# Side-chain chemistry of a nanobody against a DinB-like protein

A surface that mixes charged groups with exposed hydrocarbon poses a double problem: a binder must cover the nonpolar parts without stranding charges away from water. On this DinB-like domain-containing protein from Bacteroidota, the site combined arginines, acids and histidines with nonpolar residues, spread over helices and loops.

Target sequence: MNDVALANQPTKELFIKMVVDAWNASTNQVTKLFDELSDEQIMAEAAPGRNTGIYLLGHLTAVTDRMLPLLGLGERSYAQLDKPFLATPDKSGQEIPSVQELKQYWKEANAKLSAAIATVSPDEWLAKHTSVSAEDFAKEPHRNKLNVLMNRTNHQSTHYGQLIYLKPKN

Starting nanobody (VHH): QVQLVESGGGLVQPGGSLRLSCVASGFTYKEIVMNWFRQAPGKEREFVAGVLTEANLIYYADSVKGRFTVSRDDAKNTVYLQMNSLKPEDTGVYYCKRIYLDGLRELWGQGTQVTVSS

Co-folded model of the target and the binder:
Amino acid sequence: MNDVALANQPTKELFIKMVVDAWNASTNQVTKLFDELSDEQIMAEAAPGRNTGIYLLGHLTAVTDRMLPLLGLGERSYAQLDKPFLATPDKSGQEIPSVQELKQYWKEANAKLSAAIATVSPDEWLAKHTSVSAEDFAKEPHRNKLNVLMNRTNHQSTHYGQLIYLKPKN
Amino acid sequence: QVQLVESGGGLVQPGGSLRLSCVASGFTYKEIVMNWFRQAPGKEREFVAGVLTEANLIYYADSVKGRFTVSRDDAKNTVYLQMNSLKPEDTGVYYCKRIYLDGLRELWGQGTQVTVSS
């Protein structure tokens, strides 16, 4: 028996709110940082030999865009970002969009996701995500949609910590 | 616990071939990036080839394009790297890497040695 399924409705709603608020706070931090950085700063490496800001912008955009089908909330808008920003490392010779194009994609992907997740019920948040089978979910019931959002928050906040090094030290 | 184990490395003459395998234990996942990297002595790990499984997008570094082929057997949870026309510059430890896209977790194998020498 799943202990979360036995929780009363106000407790479920509280946990979901905590996870959604953390995602939104993380997304707001990243968006604010990219709005503050110049194109030259975004093109730079976060640290010597590490990913560039433009790679991380495209990577986070692709990951956000992939959440729509993973959560069962819609189709990809930016599947073309997967090859240069998810499946291959930075500086692999891939053709990539401009900084301005990627900033627009980032904002559009997040607006679409934000609208879609606002429609998700507590029970649907606890349902399996689309990339786990029913058989595997029965064995690992933590592989639900809320866990996806939590994992993406952790992932995004890790990259935020890398991105802040694009700003000069005051 | 998921583990990645590479095999198939060895010593081969220039122009020869080897086939590397990377076997993953545990669950089968639909949405993975499976990459091969290599590391020559004294050098940093470099990307060689890989695949995004759901879309079947296969990609190669320029240095190996046309000589190496990625394939997989999903029933065996295995990815392969067929290496043809091997050069001394291909010498190094070859690592497989997986990115599990539902949780964005990365996993590395222990590596297998490839030596191309006469």
């Amino acid at each position: 028996m799943n202990d979360v399924a036995l929780a009363n409705q106000p407790t479920k709603e509280l946990f979901i709110k905590m996870v959604v608020d953390a995602w939104n706070a993380s997304t707001n931090q990243v968006t604010k940082l990219f709005d503050e950085l110049s194109d030259e700063q975004i093109m730079a490496e976060a640290a010597p030999g590490r990913n560039t800001g433009i790679y991380l912008l495209g990577h986070l955009t692709a990951v956000t865009d992939r959440m729509l089908p993973l959560l069962g909330l819609g189709e990809r808008s930016y599947a073309q970002l997967d090859k240069p920003f998810l499946a291959t490392p930075d500086k692999s010779g891939q053709e990539i969009p401009s900084v301005q194009e990627l900033k627009q994609y980032w904002k559009e992907a997040n607006a679409k996701l934000s609208a879609a997740i606002a429609t998700v019920s507590p029970d649907e948040w606890l349902a399996k995500h689309t990339s786990v089978s029913a058989e595997d979910f029965a064995k690992e019931p933590h592989r639900n949609k809320l866990n996806v959002l939590m994992n993406r928050t952790n992932h995004q906040s890790t990259h935020y910590g890398q991105l802040i090094y694009l700003k000069p030290k005051n | 616990q998921v583990q990645l184990v590479e095999s198939g490395g060895g010593l081969v003459q220039p122009g020869g071939s080897l086939r590397l395998s990377c076997v993953a234990s545990g669950f089968t996942y639909k949405e993975i990036v499976m990459n091969w990297f290599r590391q020559a002595p004294g050098k940093e790990r470099e990307f060689v080839a890989g695949v995004l499984t759901e879309a079947n997008l296969i990609y190669y570094a320029d240095s190996v394009k046309g000589r190496f082929t990625v394939s997989r057997d999903d029933a065996k949870n295995t990815v392969y790297l067929q290496m043809n026309s091997l050069k001394p510059e291909d010498t190094g430890v070859y690592y497989c890497k997986r990115i599990y896209l539902d949780g964005l977790r990365e996993l590395w194998g222990q590596g297998t040695q490839v030596t191309v020498s006469s």

All structures were modeled, so every effect on binding is a prediction rather than a measurement. Residues are numbered sequentially along each chain, not by an antibody scheme. Edited residues always belong to the binder, and the partners they touch belong to the target. Each mutant was made from, and compared with, the best design so far, called the baseline.

## Y29L

The binder's Y29, in CDR1, lay against target R143. Leucine in its place was expected to reduce affinity, and the edit was dropped. L29 found no steady partner, and binder F27 left target E140, although binder Y100 gained a hydrogen bond to R143. A purely hydrocarbon side chain may have suited this charged region poorly.

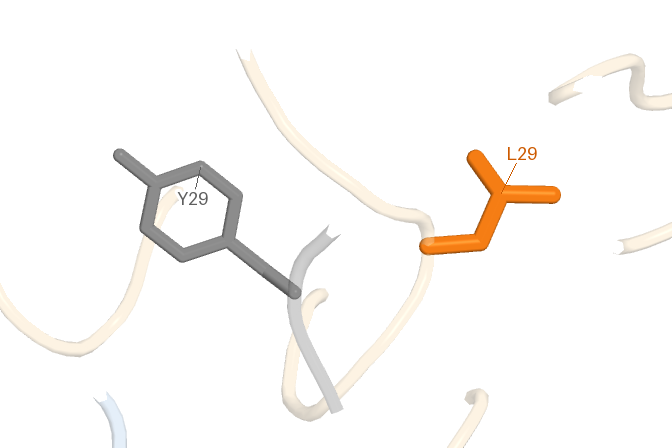
Y29L, with the old binder overlaid on the new pose: the old side chain is gray and the new one orange, while target residues, blue elsewhere, are too distant to appear. Each close-up shows one of several predicted models, with close polar atoms joined by dashes; the text follows the consensus of the predictions, so the two can differ.

## G103L

In CDR3, G103 only grazed target N151 and R152. The change to leucine was expected to enhance affinity and entered the baseline. L103 packed against target V148 and N151, probably covering surface that glycine, with no side chain, had left open.

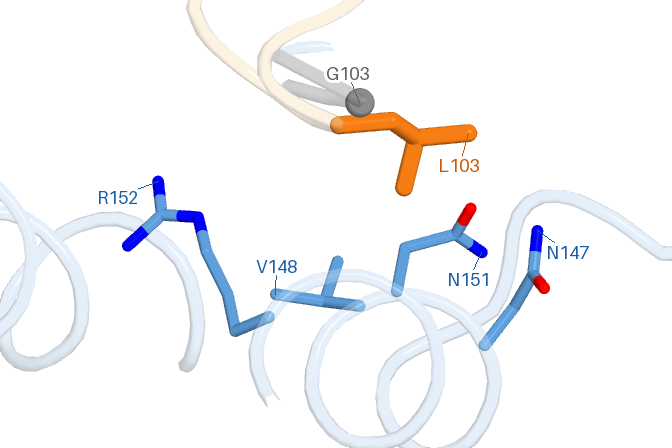
G103L near target N147, V148, N151 and R152.

## E31S and L104F

E31 in CDR1 formed a salt bridge with target R66 and a hydrogen bond with S131, while L104 in CDR3 rested on V63, R152 and H155. Together, the edits were expected to enhance affinity, and both were carried forward.

S31 had no steady contact, but F104 kept the leucine's partners and added target H59 and L86. The pose shifted: binder L101 moved from target L86 to L70, and binder L103 lost its packing. Wider nonpolar coverage may have offset the lost salt bridge, but neither edit could be credited separately.

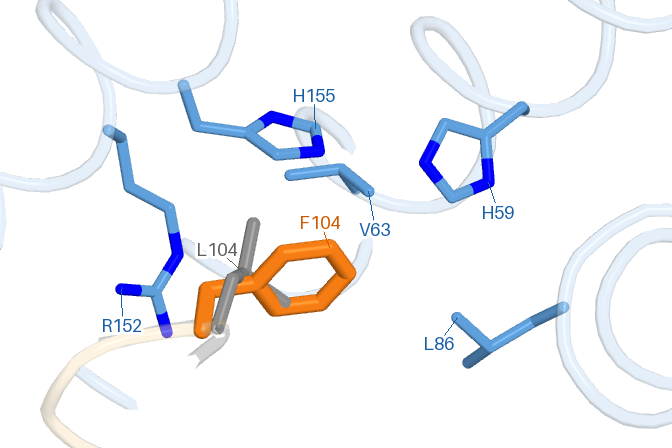
L104F among target H59, V63, L86, R152 and H155.

## Y29H and Y59F

Y29 leaned on target R143, and Y59 in CDR2 covered target K83 and A87. This mutant was expected to reduce affinity sharply and was set aside. H29 barely reached the target, while F59 kept K83 but traded A87 for T88. Binder V33 and L101 also lost target L86 and L70, respectively. Poorer nonpolar packing was a plausible cause, attributable to either edit or both.

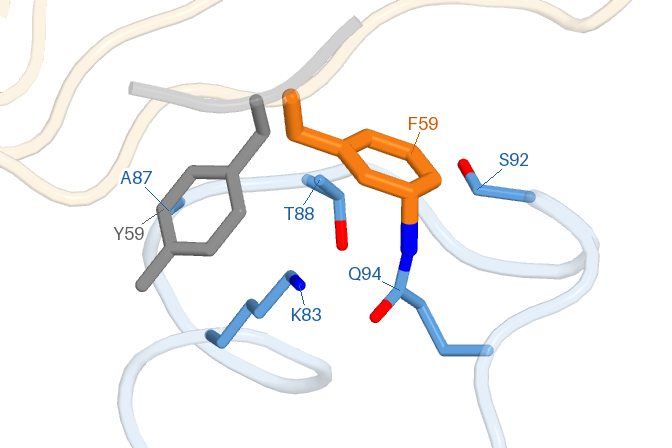
Y59F beside target K83, A87, T88, S92 and Q94.

## E54D and F104G

E54 in CDR2 paired with target R66, and F104 spanned target H59, V63, L86, R152 and H155. The combination was expected to enhance affinity and became the baseline.

The shorter D54 preserved the salt bridge, whereas G104 scarcely touched the target. Binder I99 now packed on target L86, and binder L101 on V63 and R66, although binder D102 lost a backbone hydrogen bond to R152. Removing the ring may have let its neighbors settle closer, but the shorter acid could also have contributed.

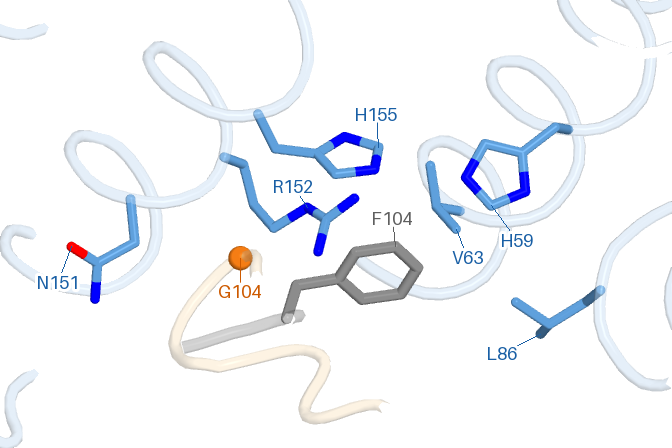
F104G near target H59, V63, L86, N151, R152 and H155.

## L52F

L52 in CDR2 sat against target D82 and A87. With phenylalanine there, affinity was expected to fall steeply, so leucine stayed. F52 added target L86, but binder V33 lost A87, and binder L101 lost V63 and L70. The larger ring apparently made its extra contact at the expense of packing elsewhere.

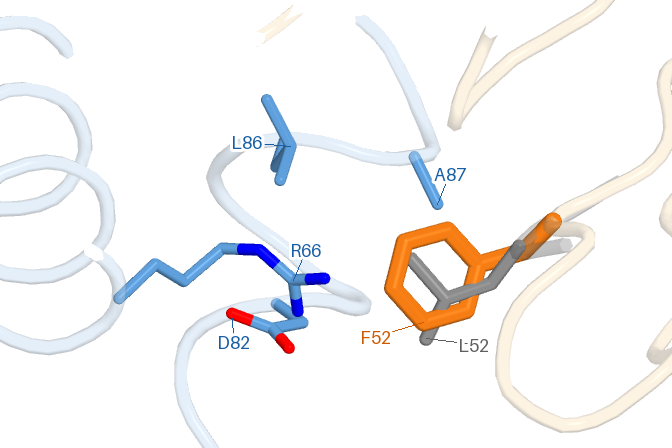
L52F beside target R66, D82, L86 and A87.

## L52N

The same leucine, on target D82 and A87, next became asparagine. This edit was expected to reduce affinity greatly and was discarded. N52 retained only A87, binder L101 lost target V63 and R66, and binder D54 came close to the like charge of target D82. With both a larger and a polar replacement disfavored, the position seemed to need leucine's size and nonpolar character.

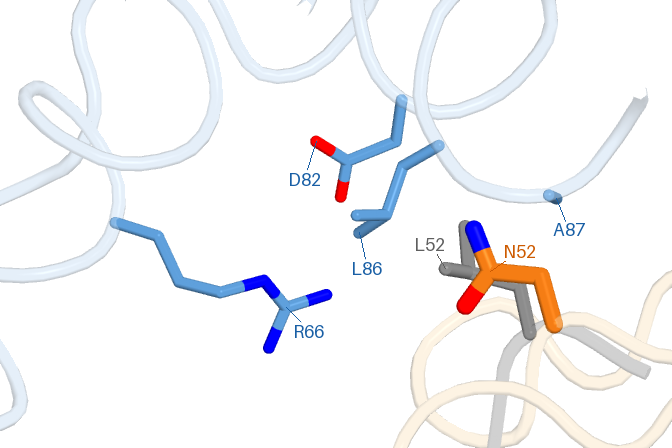
L52N beside target R66, D82, L86 and A87.

## L101F

L101 in CDR3 packed against target V63, R66 and L70, and its backbone hydrogen-bonded to R152. Phenylalanine was expected to cause a large reduction in affinity and was not adopted. F101 kept the hydrogen bond but exchanged packing on L70 for R152. A rigid, flat ring probably fitted this patch less well than a branched chain.

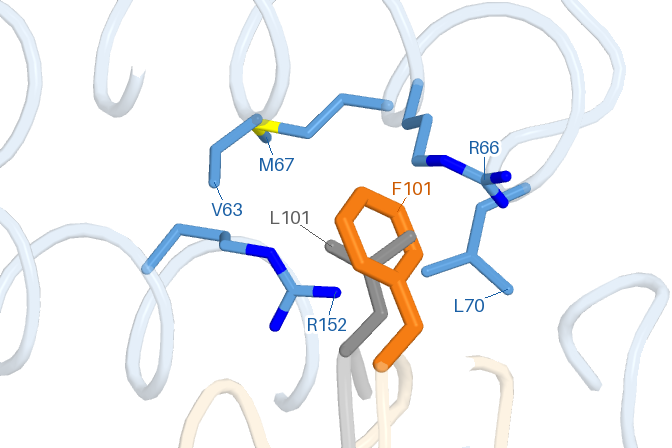
L101F among target V63, R66, M67, L70 and R152.

## I32V and D54E

I32 in CDR1 touched target L86, and D54 formed the salt bridge to R66. The pair of edits was expected to reduce affinity substantially, leaving the baseline in place.

E54 still paired with R66, but V32 had no steady contact. The pose shifted, with binder V33 losing target L86 and binder L52 losing D82 and A87. Either the shorter hydrophobe or the longer acid could have moved it; keeping the salt bridge was evidently not enough.

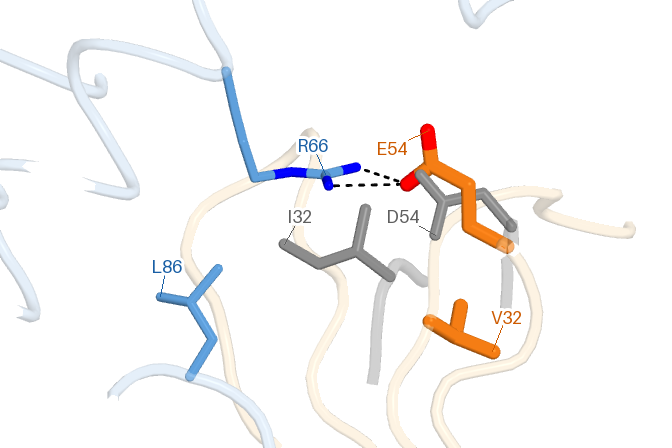
D54E and I32V with target R66 and L86.

## Y29R

Y29, resting on target R143, was changed to arginine. Affinity was expected to remain about the same, and tyrosine was retained. R29 still packed on R143 despite their like charges. Arginines can stack their flat guanidinium groups, which may have offset the repulsion.

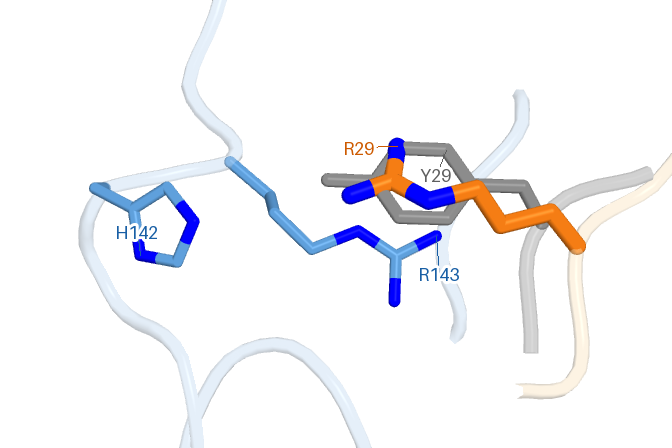
Y29R near target H142 and R143.

## T28H and V33H

In CDR1, T28 packed on target D136 and hydrogen-bonded to R143, while V33 covered L86 and A87. Histidines at both positions were expected to reduce affinity severely and were rejected. H28 merely brushed D136, and H33 barely reached R66. Bulkier polar rings seemed unable to replace the small branched side chains, though the cost of each remained unresolved.

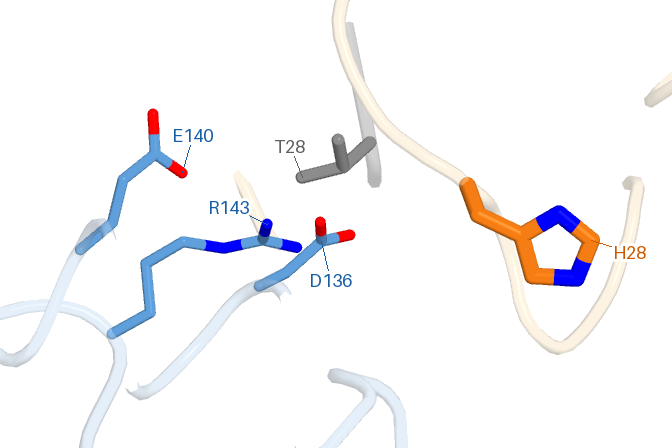
T28H near target D136, E140 and R143.

## Y100W and L101Y

Y100 in CDR3 hardly touched target R152, whereas L101 packed on V63, R66 and L70. This mutant was expected to reduce affinity and was not kept. W100 remained peripheral. Y101 held L70 and the backbone bond to R152 and reached target S131, but left V63 and R66. That echoed the poor fit of a ring in L101F, although the tryptophan could have shared responsibility.

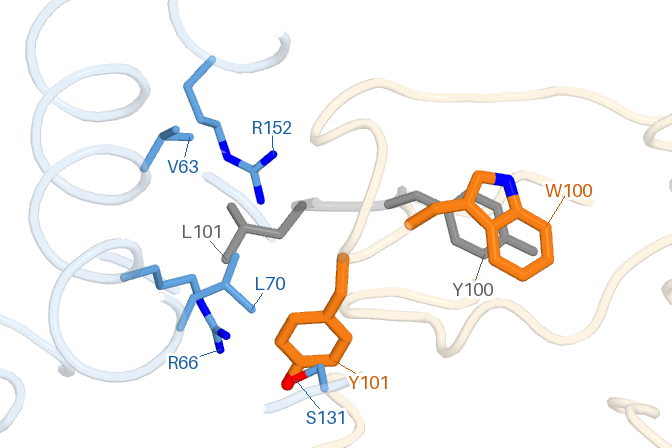
L101Y and Y100W with target V63, R66, L70, S131 and R152.

## Y29S

Serine replaced Y29, whose ring lay on target R143. The edit was expected to leave affinity essentially unchanged, and the baseline stood. S29 made little contact, but binder F27 took up packing on R143, and binder K30 formed a backbone-to-backbone hydrogen bond with target S131. These neighbors appeared to compensate for the missing ring.

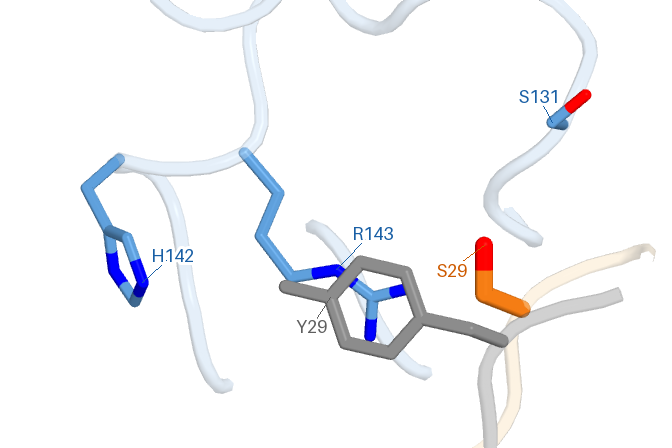
Y29S near target S131, H142 and R143.

## Y59N

The binder's Y59 now stretched across target K83, A87 and T88. Asparagine was expected to reduce affinity, so tyrosine remained. N59 lost A87, as did binder L52, while binder I32 and V33 both left target L86. Tyrosine's broad side chain probably helped seat these residues against the target loop.

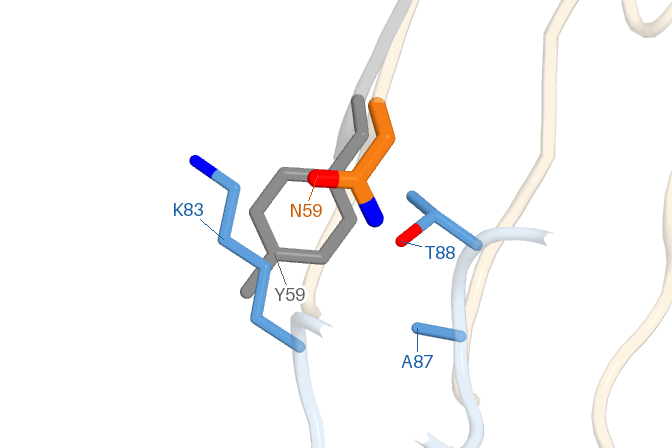
Y59N beside target K83, A87 and T88.

## Y29S and L103F

Y29 contacted target R143, and L103 by now only skimmed N151. A large drop in affinity was expected from these edits, and neither was kept. S29 again made little contact. F103 packed on N151, but binder I32 and V33 lost target L86, and binder L52 lost A87. Since Y29S alone had been neutral, the phenylalanine was the likelier cause, perhaps by tilting the binder off that loop.

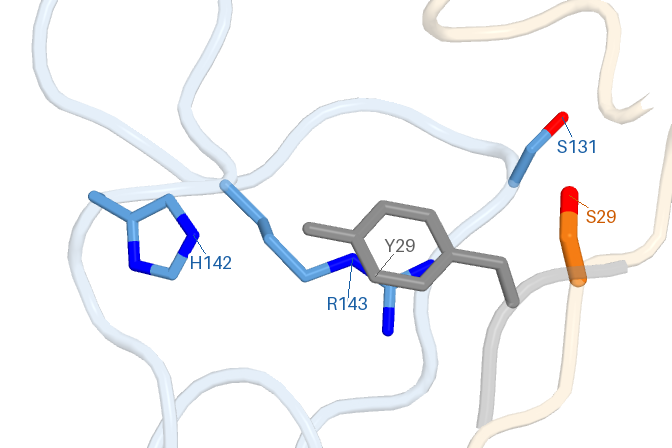
Y29S, from the mutant with L103F, near target S131, H142 and R143.

## L101T and G104M

L101 covered target V63, R66 and L70, while G104 lay just within reach of N151, R152 and H155. Little change in affinity was expected, and the baseline was retained. T101 kept L70 and the backbone bond to R152, and M104 packed on V63, R152 and H155. The flexible methionine may have filled space vacated by the leucine, though neither edit was examined alone.

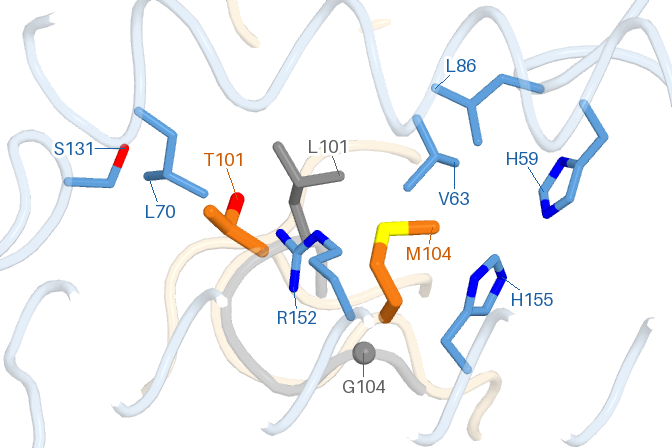
L101T and G104M among target H59, V63, L70, L86, S131, R152 and H155.

## Y29S and G104F

Y29 rested on target R143, and G104 made only glancing contact with N151, R152 and H155. These edits were expected to reduce affinity markedly and were dropped.

S29 barely touched the target. F104 packed on V63, L86, R152 and H155, but binder I32 and I99 lost L86, and binder L52 lost A87. Given the neutrality of Y29S alone, the ring probably displaced more useful contacts. Its presence in an earlier improvement, alongside E31S, had not guaranteed its value in this setting.

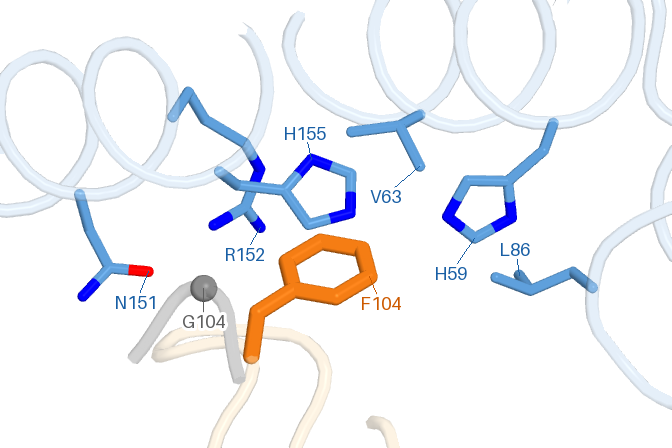
G104F among target H59, V63, L86, N151, R152 and H155.

## The resulting design

The best design was the baseline established by E54D and F104G. It differed from the start by E31S, E54D, G103L and L104G. Its interface was modeled with confidence, and the edits together were expected to enhance affinity greatly.

Final sequence: QVQLVESGGGLVQPGGSLRLSCVASGFTYKSIVMNWFRQAPGKEREFVAGVLTDANLIYYADSVKGRFTVSRDDAKNTVYLQMNSLKPEDTGVYYCKRIYLDLGRELWGQGTQVTVSS

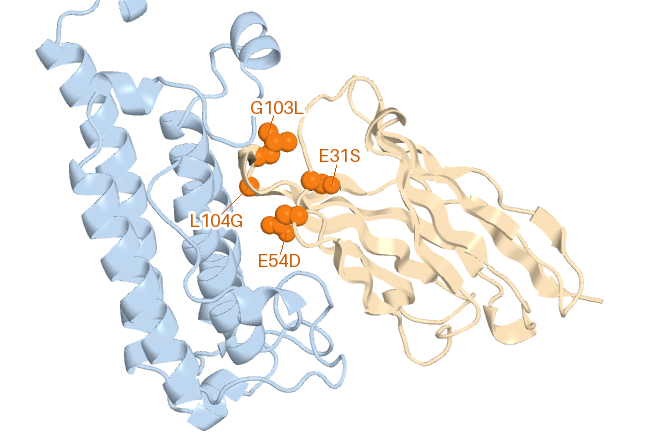
The final complex, with the target pale blue, the binder pale orange and side chains that differ from the start as orange spheres.

## What this target wants from a binder

The predictions favored close nonpolar packing on the target loop from L86 to P89. Binder I32, V33, L52 and I99 supplied aliphatic side chains there, flanked by aromatic F47 and Y59. Loss of contact with target L86 or A87 recurred among the disfavored mutants.

On the target helices, they favored binder L101 against V63, R66 and L70, with leucine at binder position 103 and glycine at 104. A smaller residue at 101 was tolerated when paired with methionine at 104.

Polar contacts completed the modeled interface: binder D54 paired with target R66, T28 hydrogen-bonded to target R143, and D102, which was never varied, to target H129 and N151. Binder position 29 accepted tyrosine, arginine or serine, whereas leucine had been disfavored in the starting design.

The predictions argued against asparagine at binder positions 52 and 59, and against aromatic rings at 52 and 101 and probably at 103 and 104. Added bulk was best avoided wherever a new contact came at the cost of its neighbors' packing.